Student: How does an antibody grip a site where loop arginines and helix glutamates lie beside nonpolar side chains? Covering the nonpolar surface is favorable, but any charge that loses its water needs a new partner. The target is UPF0235 protein E6H02_09830, from the Terrabacteria group.

Target sequence: MKLLTGRMRVSVHVTPRARRAGIDRVEHNRFRVAVTAPPREGLANKAVVELLAEYFHVPRSRVRIIRGQAGRRKIVEISE

Starting antibody Fv: VH: QVQLQQSGAEVMKPGASVKISCKGTGYISLFLAMEWVKQRPGHGLERIGEIIPALGRTNYNEKFRGKATFTADKSSKTAYMQLSSLTSEDSAVYYCARDQVRAMALLYWGQGTSVTVSS VL: DVLMTQTPLSLPVSLGDQASISCRSSQSLLGGFDNNFLEWYLQKPGQSPKLLIYKASNRASGVPDRFSGSGSGTDFTLKISRVEAEDLGVYYCFQSKTDQPTFGGGTKLEIK

In silico complex, binder last:
């Protein structure tokens, strides 16, 4: 996916404690993210950021959860 | 690009231990599993097990429990496999491989490390 | 453990032929997001395995479109529409659905 303006916001639905980690795109700006991380909220969020950084091929510092830190549904910003 | 670079070939005596390294480079997450795979000469591929470096979580094929031990160094993005009590049955090429986050499949493979156990 | 049975064990072909390789699992590989967690790998002589197909039917990046995967549940097929010399080697199916992923026994694609 190409970043149009150097910044993009995507909707992410997270499944924690998954047997296997991965990312599936549901729509252009909507993703399902499975992480293996334990149920501790901070560790699962770290995994989400790292997997999305790999998915979009950007440094981890370019990926930030801007809404939904405590919930399964998140809004994540990816910048160039 | 993600690349996996393995340590060089080893010639070992029976009963010894050997430790193989697999270094990842590029935008590589520590939350995806690193798989280890064995291939004896003239044989197919056999999964040994996996480690998730960020968690230290391991999962071994029961056949290799007690034979193989996985560790990882997160700062250098290097996974290790130690094989203990070597016998001629352990002579093989060993691969590390890692999932690609989109495919959820082993897109990335090391070049292989040959281990030869001679009597 | 999930048993993965490949047929044939050896598949001699002429260049330009269509090739078809079967993989059957002892249990369904249908899993999360309605994906079949069945992969195909090619190991060319002297090389590391290379991912060809993931989730039963998706080609990995850089894999020619003459390779296609199909099937669901327990029965899967890899087809090569026109075999080229670079396609020679051993093909492995692999299930990644369970806690103990397993390879099939392999199918050697070779020139008659």
């Amino acid at each position: 996916m190409k970043l149009l303006t150097g910044r993009m916001r995507v909707s992410v639905h997270v499944t924690p404690r998954a047997r296997r980690a991965g990312i599936d795109r549901v729509e252009h700006n909507r993703f399902r993210v499975a992480v293996t991380a334990p149920p501790r909220e901070g560790l699962a969020n770290k995994a989400v950021v790292e997997l999305l950084a790999e998915y979009f091929h950007v440094p981890r510092s370019r990926v930030r959860i801007i809404r939904g830190q405590a919930g399964r549904r998140k809004i994540v910003e990816i910048s160039e | 690009q993600v690349q996996l670079q393995q340590s060089g070939a080893e010639v070992m005596k029976p009963g010894a231990s050997v430790k193989i390294s697999c270094k990842g480079t590029g935008y590589i997450s520590l939350f995806l599993a690193m798989e280890w795979v064995k291939q004896r000469p003239g044989h197919g591929l056999e999964r040994i097990g996996e480690i998730i470096p960020a968690l230290g979580r391991t999962n071994y094929n029961e056949k290799f429990r007690g034979k193989a031990t996985f560790t990882a160094d997160k700062s250098s993005k290097t996974a290790y496999m130690q094989l203990s009590s070597l016998t001629s049955e352990d002579s093989a090429v060993y691969y590390c491989a890692r999932d690609q986050v989109r495919a959820m499949a082993l897109l990335y493979w090391g070049q292989g490390t040959s281990v030869t156990v001679s009597s | 453990d999930v048993l993965m049975t490949q047929t044939p064990l050896s598949l001699p072909v002429s260049l330009g032929d269509q090739a078809s390789i079967s993989c059957r699992s002892s249990q369904s590989l249908l899993g999360g997001f309605d994906n079949n967690f069945l992969e195909w790998y090619l190991q060319k002589p002297g090389q590391s395995p290379k991912l060809l197909i993931y989730k039963a039917s998706n080609r990995a990046s850089g894999v020619p479109d003459r390779f296609s995967g199909s099937g669901s549940g327990t029965d899967f097929t890899l087809k090569i529409s026109r075999v080229e010399a670079e396609d020679l080697g051993v093909y492995y199916c692999f299930q990644s659905k369970t806690d103990q992923p397993t390879f099939g026994g392999g199918t050697k694609l070779e020139i008659k």

Tutor: All structures and binding outcomes here are predictions, with no experiment behind them. HC and LC mark the binder's heavy and light chains, each numbered sequentially rather than by an antibody scheme. Residues without a chain label belong to the target.

Student: What does LC N35K do? The asparagine, in CDR-L1, has no lasting target contact.

Tutor: Predicted binding is stronger, and this variant becomes the running best. The lysine makes no lasting contact either. LC F33 now rests against G22, so the benefit may be indirect.

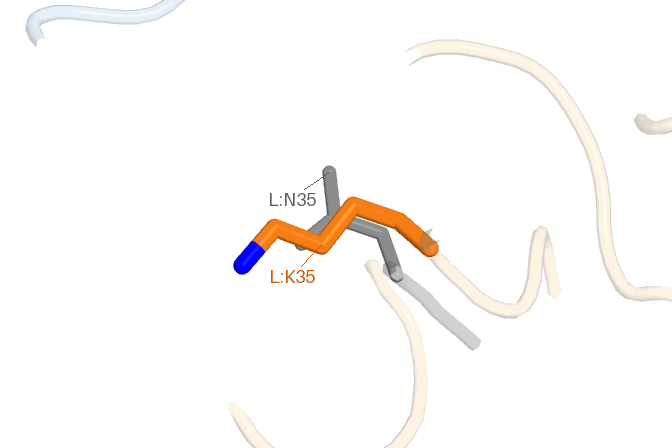
LC N35K, with the old side chain gray and the new orange; target residues, blue in close-ups, are too distant to appear here. Dashes in these pictures mark polar contacts in a single prediction; the discussion ignores those that don't recur across predictions.

Student: And LC F33L? That ring lies against G22, D24, R32 and A34.

Tutor: It gives weaker predicted binding. Leucine keeps only R32, suggesting that a broad, flat ring spans these target strands better than a smaller, branched side chain.

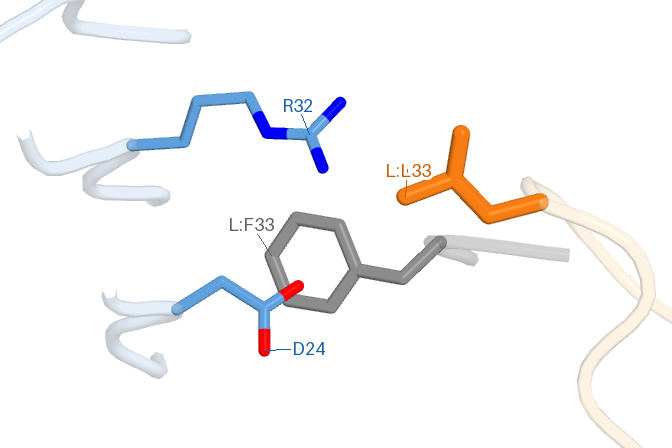
LC F33L beside D24 and R32, with the old binder overlaid on the new pose.

Student: What about LC G32F, LC N36D and LC F37Q together? Of these CDR-L1 residues, only LC F37 reaches the target, grazing R20.

Tutor: Predicted binding is about the same, so they are not kept. The new phenylalanine meets A34, but LC F33 loses G22, and the other two have no stable contact. Gains and losses may cancel.

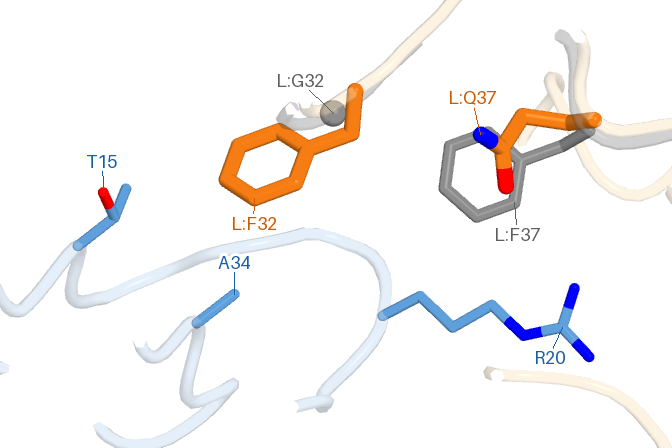
LC G32F and LC F37Q with T15, R20 and A34.

Student: Suppose LC G32F and LC F37Q come with HC Q100N instead. That CDR-H3 glutamine has no regular target partner.

Tutor: Now predicted binding is stronger, and all three enter the running best. LC F32 meets A34 and LC F33 loses G22 as before, while HC N100 brushes E54 and HC R102 hydrogen-bonds to the Y55 backbone. Either adding HC Q100N or omitting LC N36D could explain the difference.

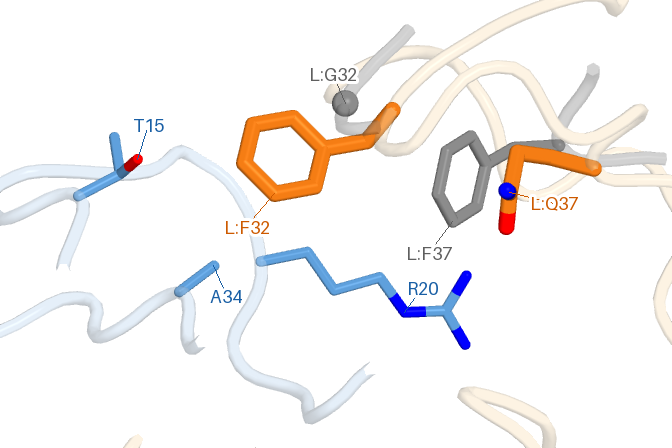
LC G32F and LC F37Q in this variant, near T15, R20 and A34.

Student: How about HC L30F, HC F31Y and LC Q37R? In CDR-H1, the leucine grazes E50 and the phenylalanine covers A37, K46, A47 and E50. The glutamine grazes R20.

Tutor: There is little change in predicted binding, so the running best stands. Tyrosine keeps the helix contacts but loses A37. Salt bridges join HC E50 to R19 and LC D34 to R32, perhaps offset by HC R47 nearing the like-charged R19.

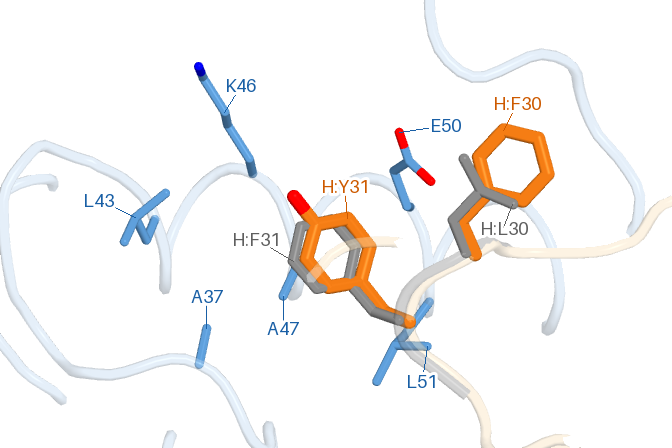
HC F31Y and HC L30F with A37, K46, A47 and E50.

Student: What happens with HC V101G? This CDR-H3 valine nestles among G22, I23, L51, E54 and Y55, and its backbone hydrogen-bonds to that of I23.

Tutor: Predicted binding is weaker. The backbone bond survives, but the packing disappears, as does the salt bridge from LC E39 to R20. Glycine probably leaves a largely nonpolar hollow empty.

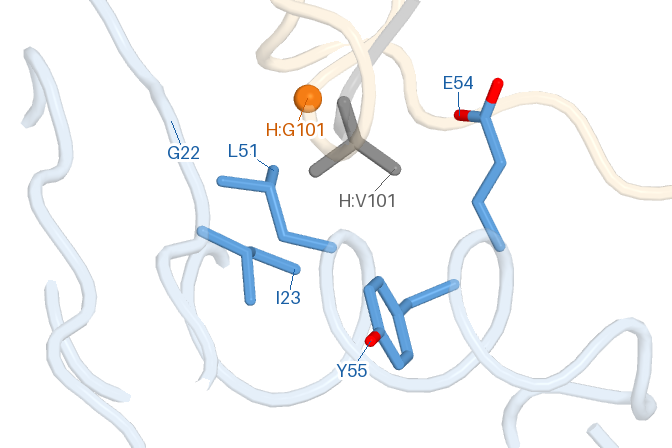
HC V101G among G22, I23, L51, E54 and Y55.

Student: And LC E39D, shortening the CDR-L1 acid that pairs with R20?

Tutor: Predicted binding hardly moves, and glutamate stays. Aspartate loses the bridge, while LC K35 gains one with D24. Either that compensates, or the original bridge contributes little.

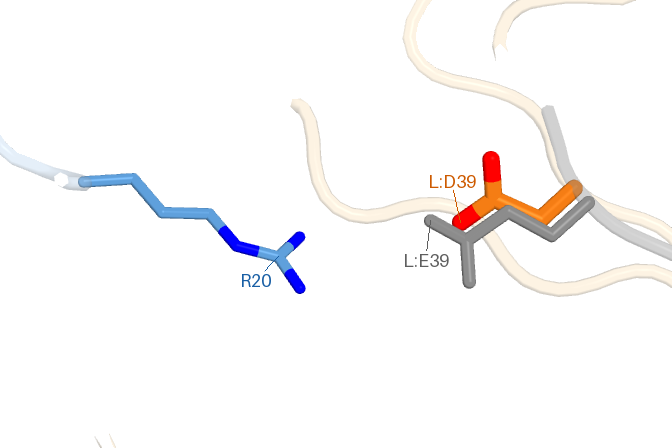
LC E39D beside R20.

Student: What of HC S29A, HC N100Q and LC K97Q? The serine hydrogen-bonds to E50 and, through its backbone, to E54. The asparagine brushes E54, and the CDR-L3 lysine brushes R19.

Tutor: Together they make predicted binding weaker. Alanine lies against the helix but cannot hydrogen-bond to E50 through its side chain, and HC R102 loses its bond to Y55. Those losses may outweigh a new backbone bond from LC Q97 to R19, though no replacement is isolated.

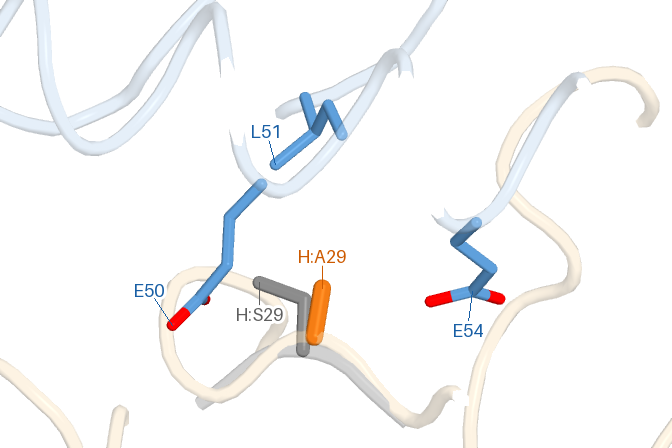
HC S29A with E50, L51 and E54.

Student: What does HC V101L do at the valine's seat between I23, L51 and Y55?

Tutor: Binding is predicted to be weaker. Leucine touches the same residues but loses the backbone bond to I23, and HC S29 loses its bond to E54. Despite new contacts elsewhere, the extra bulk seems to disturb the fit.

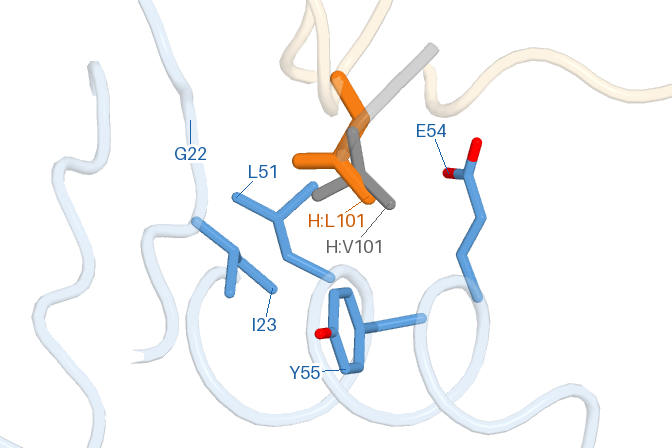
HC V101L among G22, I23, L51, E54 and Y55.

Student: And HC V101L with HC M104I? The methionine lies along R20 and G22, its backbone bonded to R20.

Tutor: Predicted binding is much weaker. Isoleucine keeps that bond but no longer packs against R20, and leucine loses G22 and the I23 bond. The drop exceeds that of leucine alone, so isoleucine probably adds a cost, perhaps because it branches close to the backbone.

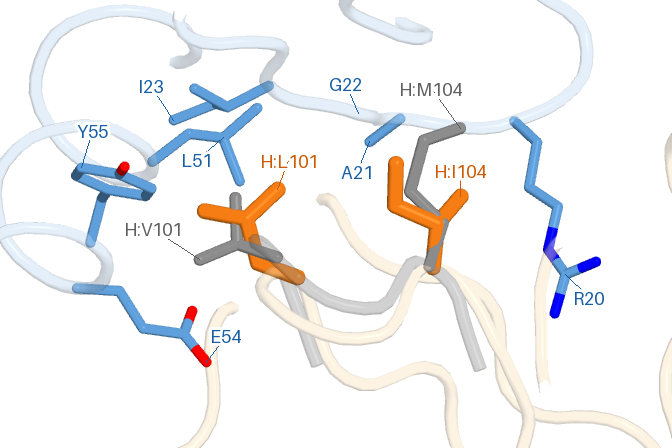
HC V101L and HC M104I with R20, G22, I23, L51 and Y55.

Student: Take HC I28L, HC D99R and LC F33D. The isoleucine grazes E54, the aspartate pairs with R20, and the ring now contacts I23, D24, R32 and V33.

Tutor: Far weaker binding is predicted, in a different pose. The arginine loses the R20 bridge, the new aspartate sits near D24, and the leucine has no lasting contact. Like-charge repulsion and loss of the ring are plausible causes, but their shares cannot be separated.

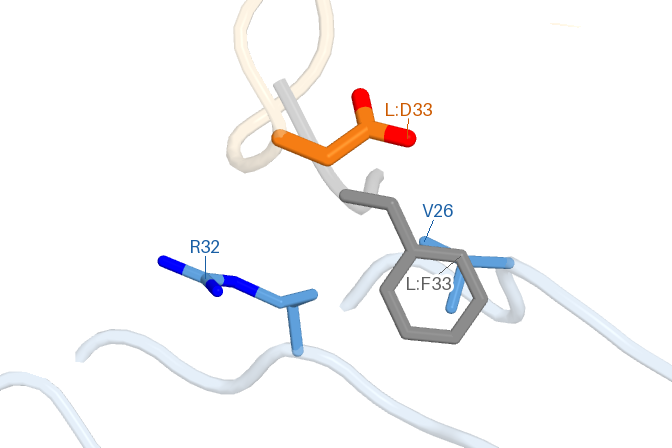
LC F33D near V26 and R32, with the old binder overlaid on the new pose.

Student: What about HC Y27V, HC L30I and HC I52A? The tyrosine rests on V58 and P59, the leucine grazes E50, and the CDR-H2 isoleucine meets T36.

Tutor: This variant has much weaker predicted binding. Valine only brushes E54, alanine misses T36, and HC I30 still grazes E50. Shrinking two packing side chains at once is the likely cost.

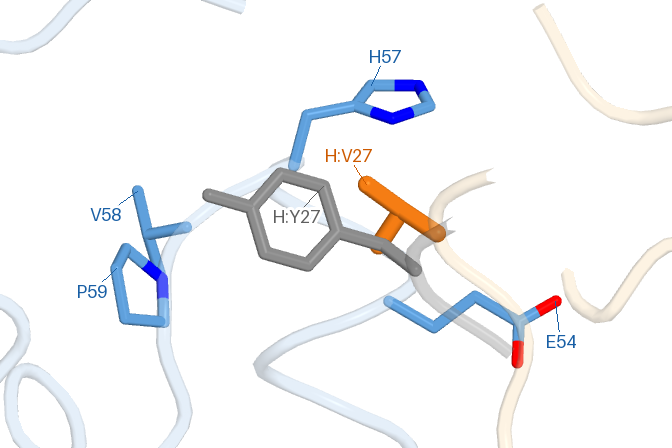
HC Y27V with E54, H57, V58 and P59.

Student: And HC Y27W alone, changing the ring on V58 and P59?

Tutor: Predicted binding is essentially unchanged, so tyrosine stays. Tryptophan keeps both contacts and adds H57. This spot apparently accepts a larger ring without rewarding it.

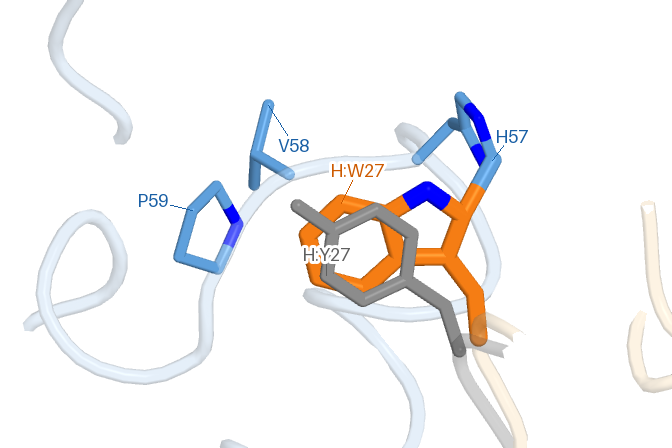
HC Y27W beside H57, V58 and P59.

Student: How do HC I28T and HC A103L fare? The isoleucine just reaches E54, and the CDR-H3 alanine has no stable target contact.

Tutor: Predicted binding is stronger, and both join the running best. Threonine grazes E50 and E54, while leucine finds no partner. LC Q37 gains a hydrogen bond to R20 and LC F33 regains G22, but other contacts go, including the LC E39 bridge. A polar residue may suit the acidic helix, though the contacts do not clearly explain the gain.

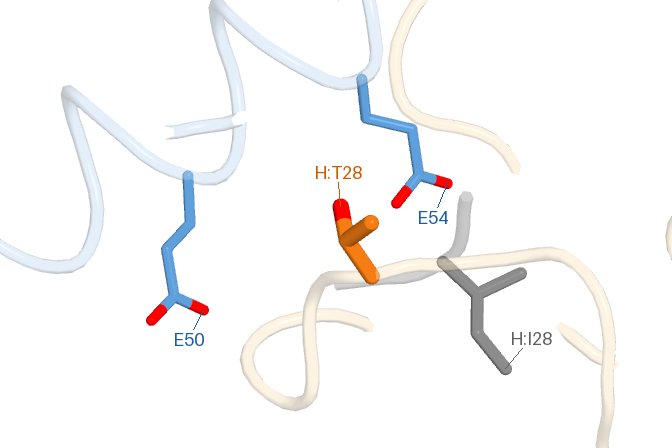
HC I28T near E50 and E54.

Student: What about HC E50P, HC R57Y and LC S96G? In CDR-H2, the glutamate has no steady target partner, while the arginine touches T36 and bonds to the R19 backbone. The serine hydrogen-bonds to R19 and R20.

Tutor: Predicted binding stays level, and none is kept. Proline and tyrosine make no lasting contact, and glycine only skims R20. New packing of HC F31 and HC L55 against L43 may offset the lost bonds.

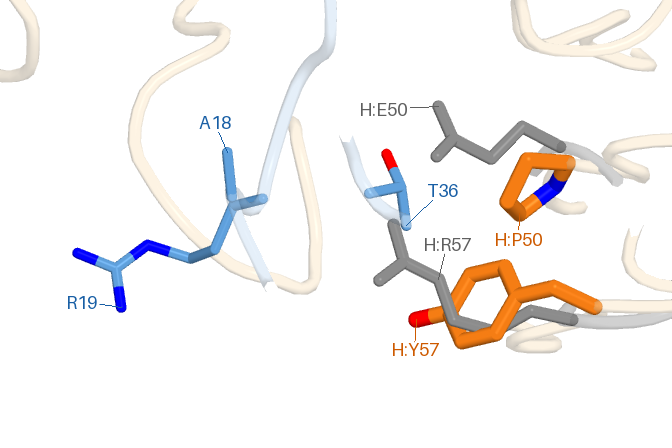
HC R57Y and HC E50P with A18, R19 and T36.

Student: And HC L30H with HC F31I? The leucine still grazes E50, and the ring covers A37, K46, A47 and E50.

Tutor: The pair makes predicted binding much weaker. Histidine grazes E50 too, while isoleucine gains L51 but loses A37 and K46. Since the variant with tyrosine was tolerated, this helix face probably prefers a ring, although histidine may share the blame.

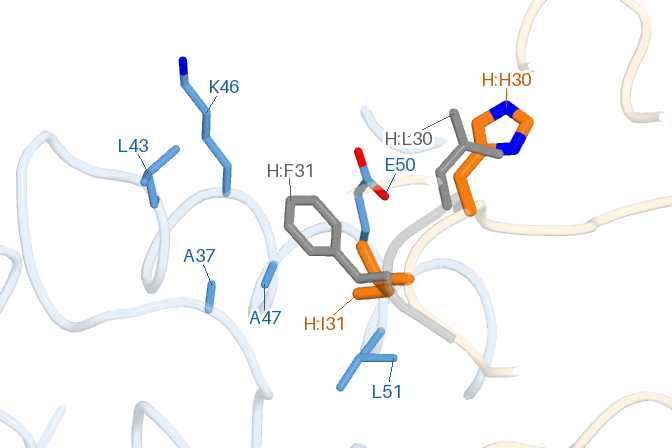
HC F31I and HC L30H with A37, K46, A47, E50 and L51.

Student: What follows from HC V101L, HC M104W and LC T98R? The valine sits between I23 and the helix, the methionine lies along R20 and G22, and the threonine's backbone bonds to R19.

Tutor: Predicted binding is far weaker. Leucine keeps the I23 bond here but loses G22 and L51, and arginine only brushes R19. Tryptophan spreads onto A21 and I23 as LC F33 loses G22 and I23, which suggests crowding without singling out one replacement.

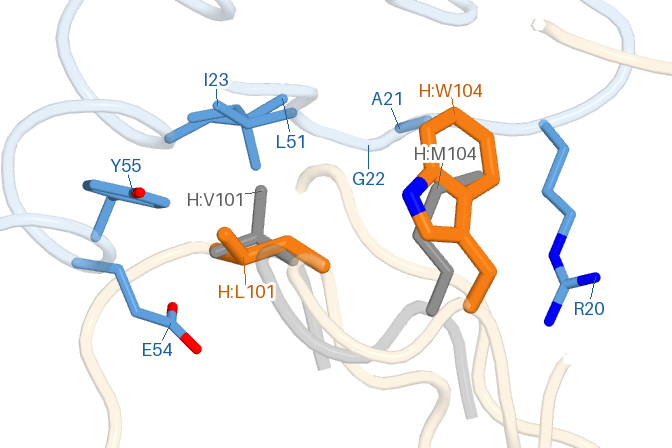
HC V101L and HC M104W with R20, A21, G22, I23 and L51.

Student: Which design is best overall?

Tutor: The one carrying HC I28T, HC Q100N, HC A103L, LC G32F, LC N35K and LC F37Q. Its predicted binding is much stronger than the starting design's, and its interface is modelled with confidence.

Final sequence: VH: QVQLQQSGAEVMKPGASVKISCKGTGYTSLFLAMEWVKQRPGHGLERIGEIIPALGRTNYNEKFRGKATFTADKSSKTAYMQLSSLTSEDSAVYYCARDNVRLMALLYWGQGTSVTVSS VL: DVLMTQTPLSLPVSLGDQASISCRSSQSLLGFFDKNQLEWYLQKPGQSPKLLIYKASNRASGVPDRFSGSGSGTDFTLKISRVEAEDLGVYYCFQSKTDQPTFGGGTKLEIK

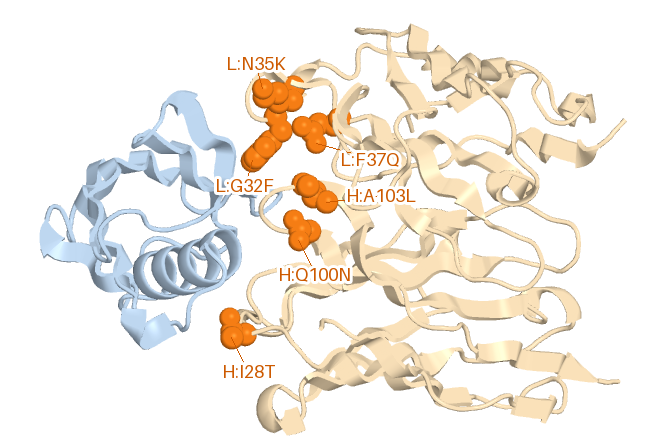
The final complex, with the target pale blue, the binder pale orange and side chains that differ from the start as orange spheres.

Student: So what does this target want from a binder?

Tutor: The predictions favor a closely fitted center: a compact valine at HC 101 against I23, L51 and Y55, and a flexible methionine at HC 104 along R20. Around it they favor aromatic rings, at HC 31 on the helix and LC 33 on the strands, with likely support from LC F32 on A34 and HC I52 on T36.

The favored design also gives the target's charges partners: HC D99 for R20, HC R98 for E54, LC D34 for R32 and the HC S29 hydroxyl for E50. Some polar contacts, such as those of LC E39 and LC S96, appear exchangeable.

The predicted gains come from positions with little or no initial contact, so the rim looks like the place to explore. The predictions argue against shrinking or enlarging HC V101, crowding its neighbors, removing the packing rings, or facing R20 and D24 with like charges.